Refining a nanobody against a bacterial aldoketomutase

The target was a bacterial aldoketomutase, an enzyme also known as glyoxalase I. The binding site combined an acidic loop, the exposed parts of several strands and nearby helix residues.

Target sequence: MEIKSRFDHFNINVTDLDRSIAFYDKALGLRETGRKEASDGGFTLVYLGDGQSPFRLELTWLRDHATAPYELGENESHLCMRVAGDYDAVREHHRAMGCVCYENHDMGLYFINDPDDYWIEILPLK

Starting nanobody: EVQLVESGGGLVQPGGSLRLSCVGSGRHFHSRKMGWYRQAPGQEPEFLARIFTSGSTDYADSVKGRFTISRDLAKSTVYLQMDYLKPEDTAVYYCNAYGPSRLFSAWGQGTQVTVSS

Predicted structure:
């Protein structure tokens, strides 16, 4: 039996959906491609796409966890985004946003953190 | 990168208290979640407490209720208040600024805590 699969999405849980949507638009150019709301208002899912692949970032909002921050551990996992164009200019844009949280000059990379402190690795495209 | 300096260790009697300080400097210190670990001779390092950038905290079961982590952003300092100290709390205590995947965490030099009668 040969199993065929593909990457579809990665989920993060967020406390303020509009804040996260605005962050990912401004920082990474991600746009909402779909959403799903529970009929009782108990949850909302928002899907963000890069306009270049079918892979999506899923933002999960839970009404019952909207006022308490999530416990994210020791940075055991992270999303990575490659950015096109002038990498140094993109980094200065992220610095102006105040979201650069880690830099490694020897490896030529940096991280940004989103409003809920999810870390995103930023690498240059090509 | 961040640089970390611990202080406040010393000799204390069982049942006593100490407050450890970790002064941070360097780029992005305020964006880092911070932790305290300890290591006794011949043992693996032990996680004690963690404070997230949101202010939320997390503790190892072995110290929950006795140790309290806190942060003063204006002073660039993270504290570990240690109460009801026991001889088994004797160790070198380290402050840590978490990096990605723990691989690039910054550590201080450590401060010795000795609990003995």
């Amino acid at each position: 039996m040969e199993i065929k699969s593909r990457f579809d999405h990665f989920n993060i849980n967020v406390t303020d959906l509009d804040r996260s949507i605005a962050f990912y638009d401004k920082a990474l150019g991600l746009r909402e491609t779909g959403r799903k709301e529970a009929s009782d208002g108990g949850f909302t899912l928002v899907y963000l796409g890069d306009g270049q692949s079918p892979f999506r970032l899923e933002l999960t909002w839970l009404r019952d966890h909207a006022t308490a921050p999530y416990e994210l551990g020791e940075n055991e996992s992270h999303l990575c985004m490659r950015v096109a164009g002038d990498y140094d200019a993109v980094r200065e844009h992220h610095r102006a946003m105040g979201c650069v949280c880690y830099e490694n000059h020897d490896m030529g990379l940096y991280f940004i953190n989103d409003p809920d402190d999810y870390w995103i690795e930023i690498l240059p495209l090509k | 990168e961040v640089q970390l300096v611990e202080s406040g260790g010393g000799l204390v009697q069982p049942g006593g208290s100490l407050r450890l300080s970790c002064v941070g400097s360097g780029r992005h210190f305020h964006s880092r979640k911070m932790g305290w670990y300890r290591q006794a001779p011949g043992q693996e390092p032990e996680f004690l407490a963690r404070i997230f950038t949101s202010g939320s905290t997390d503790y190892a079961d072995s110290v929950k209720g006795r140790f309290t982590i806190s942060r003063d952003l204006a002073k660039s300092t993270v504290y570990l208040q240690m109460d009801y100290l026991k001889p088994e709390d004797t160790a070198v205590y380290y402050c840590n600024a978490y990096g990605p995947s723990r691989l690039f965490s910054a550590w201080g030099q450590g401060t010795q805590v000795t609990v003995s009668s």

Residues are numbered sequentially along each chain, not by an antibody scheme. All structures and outcomes here were predicted by computer, and none was measured. Each round was built on, and compared with, the best design up to that point, called the current lead.

Round 1 combined R50W in CDR2 with S101L and R102N in CDR3. Both arginines formed salt bridges with target E74, while S101 shared a backbone hydrogen bond with target N75. The set was predicted to impair binding and was dropped. The variant could not be placed reliably. Losing both positive partners of E74 was a plausible cause, though no change was tested alone.

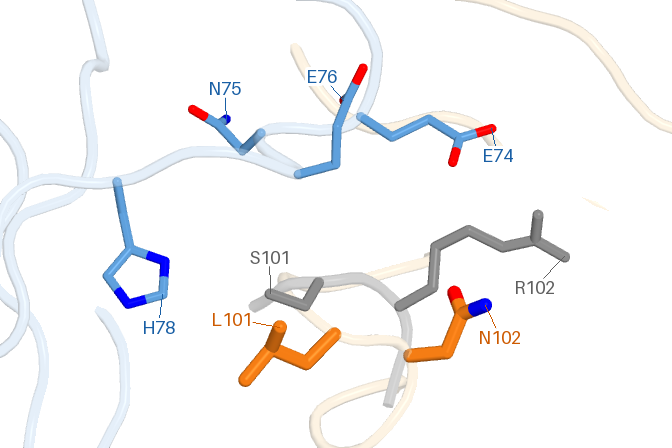
S101L and R102N near target E74, N75, E76 and H78, with old side chains gray, new ones orange and target residues blue. Here and below, any dashes link polar atoms that lie close in one sampled model; the text follows the consensus of the predictions, so the two can differ.

Round 2 tried S31N in CDR1, where the serine rested against target C101. This was predicted to be helpful and became the current lead. The asparagine kept that contact and added hydrogen bonds to the backbone of target G98 and V100. Its longer reach probably outweighed losses elsewhere, including the bond from binder T53 to target D117.

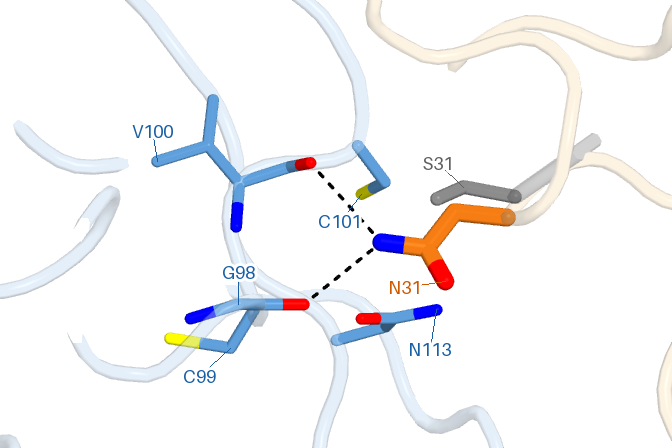
S31N beside target G98, V100, C101 and N113.

Round 3 made Y98P in CDR3, replacing a tyrosine that lay against target E74. The change was predicted to improve binding and was kept. Proline still touched E74, and its backbone accepted a hydrogen bond from target N75, while binder R102 regained its salt bridge with E74. The rigid proline may have steadied the loop in a suitable shape.

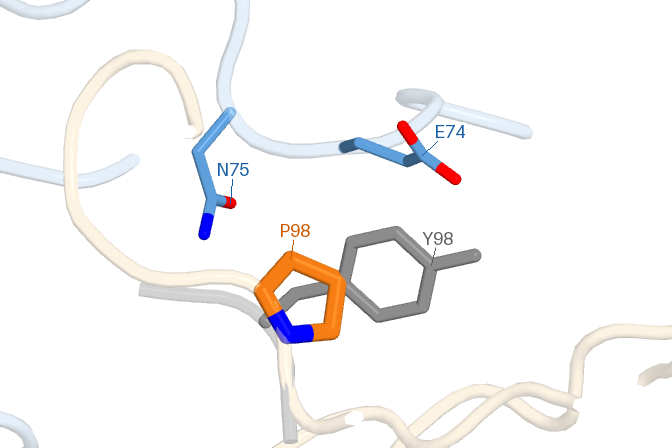
Y98P with target E74 and N75.

Round 4 tested G99R next door, where the glycine backbone hydrogen-bonded to target N75. It was predicted to be very harmful, so glycine stayed. No dependable complex emerged, perhaps because the loop needed glycine's small size or unusual backbone freedom.

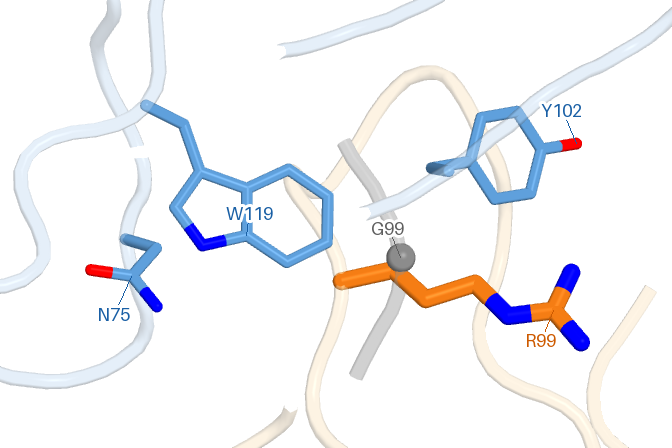
G99R near target N75, Y102 and W119.

Round 5 introduced K33L in CDR1. The lysine hydrogen-bonded to target N75 and the G73 backbone, and formed a salt bridge with target D117. Leucine was predicted to impair binding severely and was rejected. Its binding position was uncertain, but a hydrocarbon side chain could supply none of those polar interactions.

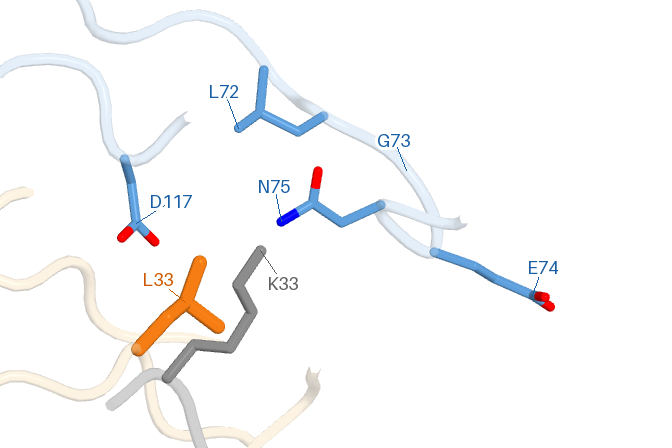
K33L among target G73, N75 and D117.

Round 6 turned to H28K in CDR1. The histidine lay across target V100, C101 and E103, hydrogen-bonding to E103 and the V100 backbone. The change was predicted to be strongly harmful and was discarded, with no trustworthy placement of the nanobody. Despite the nearby glutamate, a flexible, charged chain may have covered this partly nonpolar patch poorly.

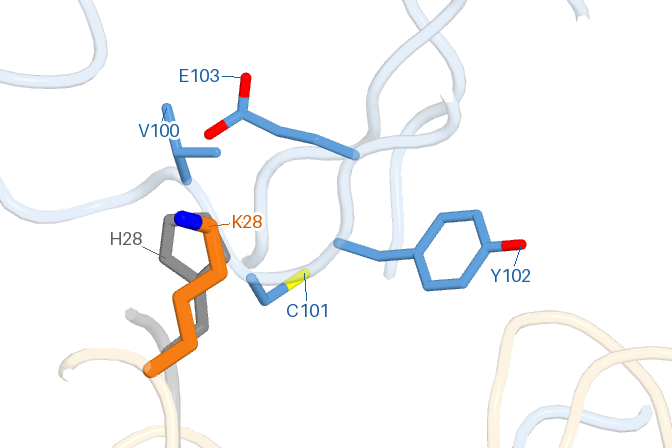
H28K, laid onto the earlier design's pose, with target V100, C101, Y102 and E103.

Round 7 made R32G in CDR1, where the arginine pressed against target C101 and W119 and hydrogen-bonded to the C101 backbone. This was predicted to impair binding greatly, and arginine was retained. The modelled complex was unreliable. Removing the side chain probably left a gap over the tryptophan and may have loosened the loop.

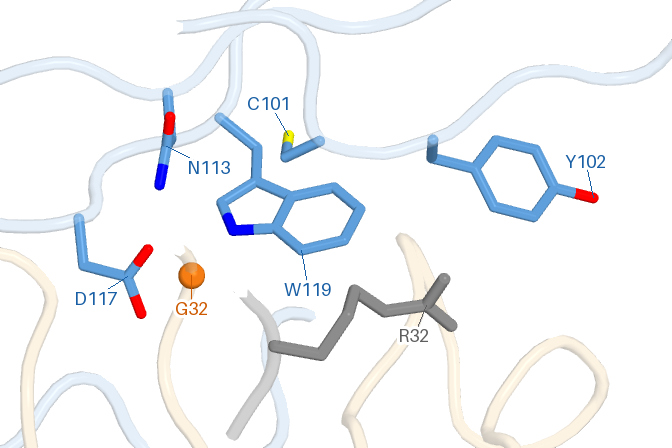
R32G near target C101 and W119.

Round 8 combined K33M, S56K in CDR2 and P100F in CDR3. K33 bonded to target G73, N75 and D117, S56 touched target P69, and P100 nestled against target Y102, F111 and W119. Together they were predicted to be very harmful and were abandoned. No convincing arrangement was found. Loss of the lysine's charge could have sufficed, as round 5 suggested, so the other changes could not be judged.

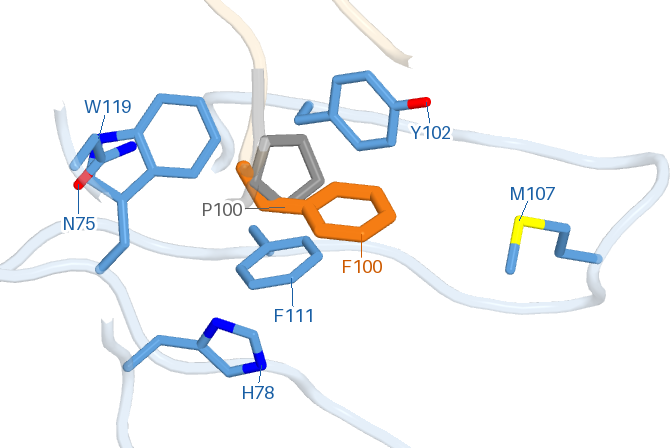
P100F near target Y102, F111 and W119.

Round 9 paired H28L with D58S in CDR2. H28 packed and hydrogen-bonded along target V100 to E103, while D58 sat near the like charge of target E71. The pair was predicted to improve binding and became the current lead. Leucine gave up the hydrogen bonds but lay against target V100, Y102 and E103, and serine only grazed E71. Better nonpolar packing, relief of repulsion or both could have been responsible.

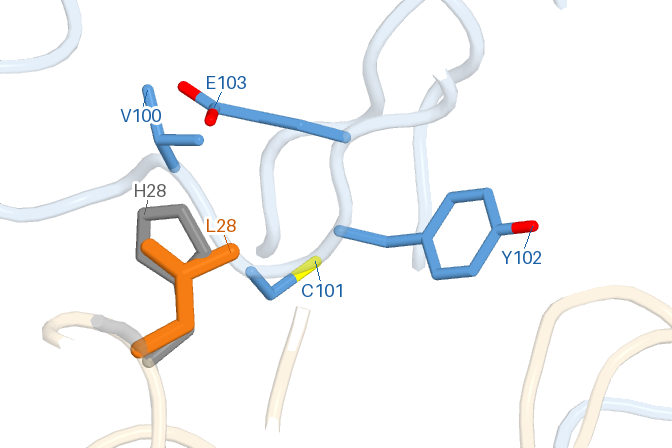
H28L with target V100, C101, Y102 and E103.

Round 10 tried N31T. The asparagine now hydrogen-bonded to target N113 as well as the G98 and V100 backbone. Threonine was predicted to be highly harmful and was not kept. It gave no reliable binding geometry. Like the original serine it was probably too short to make those bonds, and its branch may also have crowded the site.

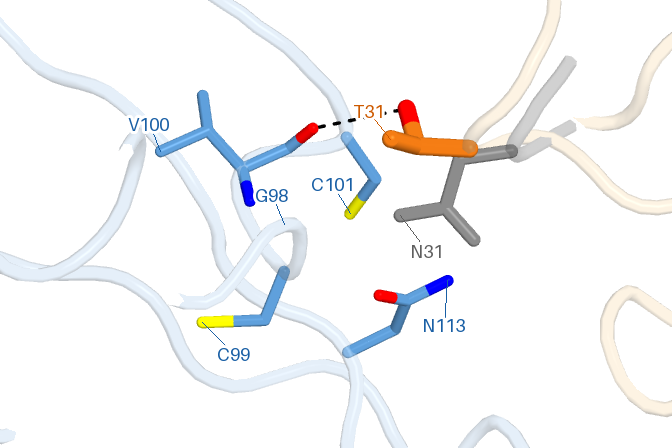
N31T near target G98, V100 and N113.

Round 11 repeated K33L on the current lead, whose lysine still engaged target G73, N75 and D117. Again it was predicted to impair binding severely, and lysine stayed. Leucine merely touched D117, while binder R50 lost its salt bridge with target E74 and binder R32 its bond to target C101. The lysine thus appeared to hold neighboring contacts in place too.

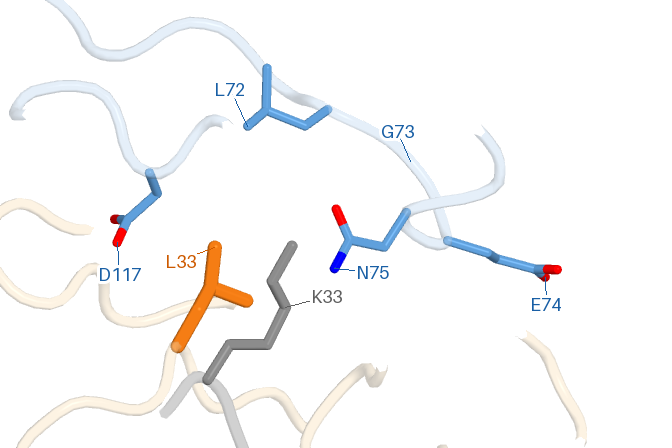
K33L with target G73, E74, N75 and D117.

Round 12 made three CDR2 changes: F52Y, S56G and S58N. F52 rested on target E71, while S56 and S58 only brushed target P69 and E71, respectively. The trio was predicted to be helpful and became the current lead. Tyrosine contacted target E71, L72 and D117 and hydrogen-bonded to the backbone of target L72 and G73. N58 settled against E71, and G56 remained peripheral. Binder K33 traded its bond to G73 for one to the D117 backbone. The added hydroxyl offered an appealing explanation, but its share could not be separated.

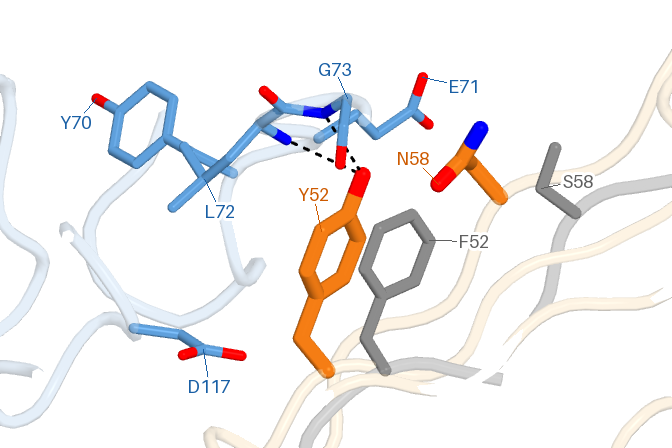
F52Y and S58N beside target E71, L72, G73 and D117.

Round 13 combined N31L, P100R and, in CDR3, F104I. N31 bonded to target G98, V100 and N113, P100 met target Y102, F111 and W119, and F104 leaned on Y102. The combination was predicted to be very harmful and was dropped. The nanobody could not be positioned with confidence. Lost hydrogen bonds, a bulky charge among aromatic rings or poorer cover of Y102 might each have contributed.

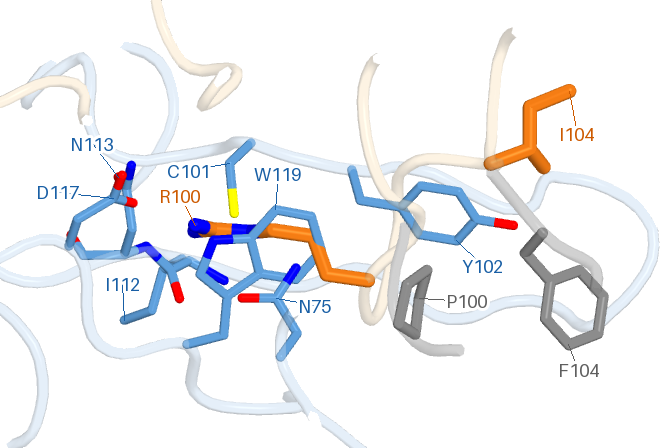
P100R and F104I, laid onto the earlier design's pose, near target N75, Y102 and W119.

Round 14 paired R50Y with P100D. R50 lay along target G73 and E74, forming a salt bridge with the latter, and P100 contacted the same three aromatic rings. These changes were predicted to impair binding sharply and were rejected, with no credible complex to inspect. Either removing the salt bridge or pushing an acid into a nonpolar patch could have explained it.

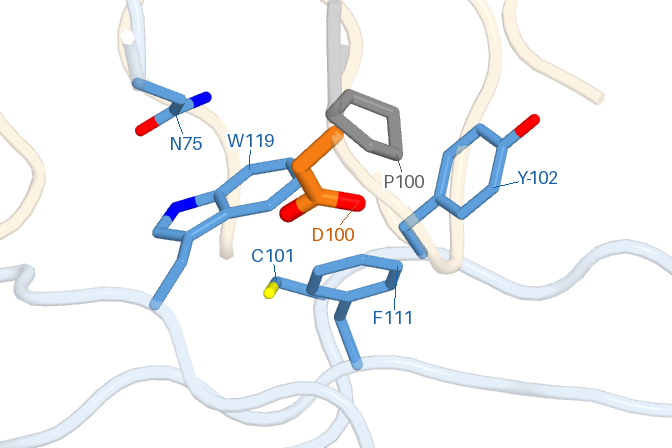
P100D, laid onto the earlier design's pose, with target Y102, F111 and W119.

Round 15 tested P98M, where proline touched target E74. Methionine was predicted to be harmful, so proline remained. The E74 contact survived, but binder E1 parted from target Y102 and binder R32 from target C101. Since tyrosine, proline and methionine all touched E74, proline's advantage probably lay in shaping the backbone.

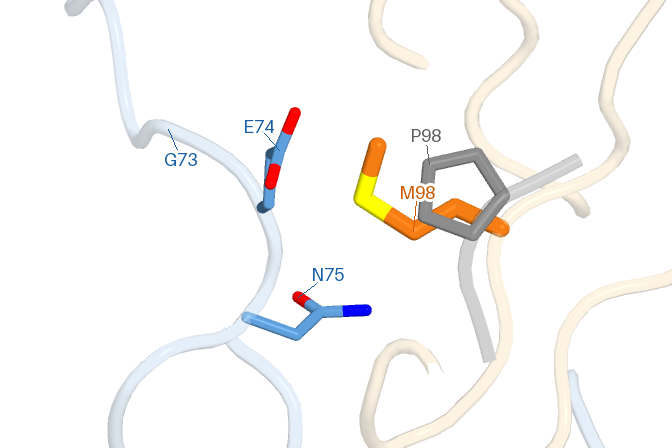
P98M beside target G73, E74 and N75.

Round 16 tried G99H, at the glycine whose backbone bonded to target N75. It was predicted to impair binding and was set aside. Histidine reached target Y102, F111 and W119, but the N75 bond disappeared and binder P100 lost touch with Y102. The ring seemingly competed for space that the proline already used well.

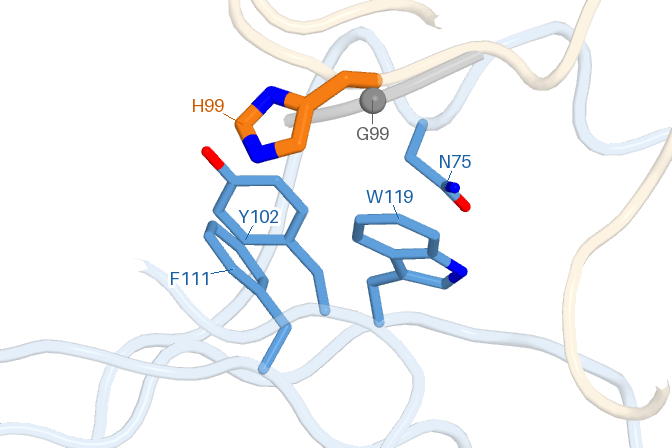
G99H with target N75, Y102, F111 and W119.

The best design was the one from round 12, differing from the start by H28L, S31N, F52Y, S56G, D58N and Y98P. It was predicted to bind far better than the starting nanobody, with a confidently modelled interface.

Final nanobody: EVQLVESGGGLVQPGGSLRLSCVGSGRLFHNRKMGWYRQAPGQEPEFLARIYTSGGTNYADSVKGRFTISRDLAKSTVYLQMDYLKPEDTAVYYCNAPGPSRLFSAWGQGTQVTVSS

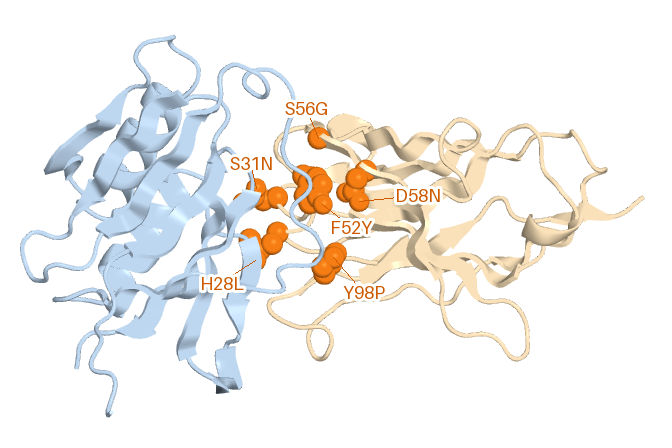
The final complex, with the target pale blue, the binder pale orange and side chains that differ from the start as orange spheres.

Overall, the predictions favored positive side chains facing the target's acids: K33 at target D117 and N75, and R50 and R102 at target E74. They favored N31 for reaching target N113 and the backbone of G98 and V100, and R32 for covering target C101 and W119. In CDR3 they favored a compact P98, G99, P100 segment, which presented backbone to target N75 and a proline ring to target Y102, F111 and W119. Leucine at binder position 28, tyrosine at 52 and a neutral residue at 58 were also favored, though only in combination with other changes.

The predictions argued against leucine at binder position 33, glycine at 32, threonine at 31, lysine at 28, methionine at 98 and bulky side chains at 99. Replacements at 50, 100 and 102 also fared poorly, but were never tested alone.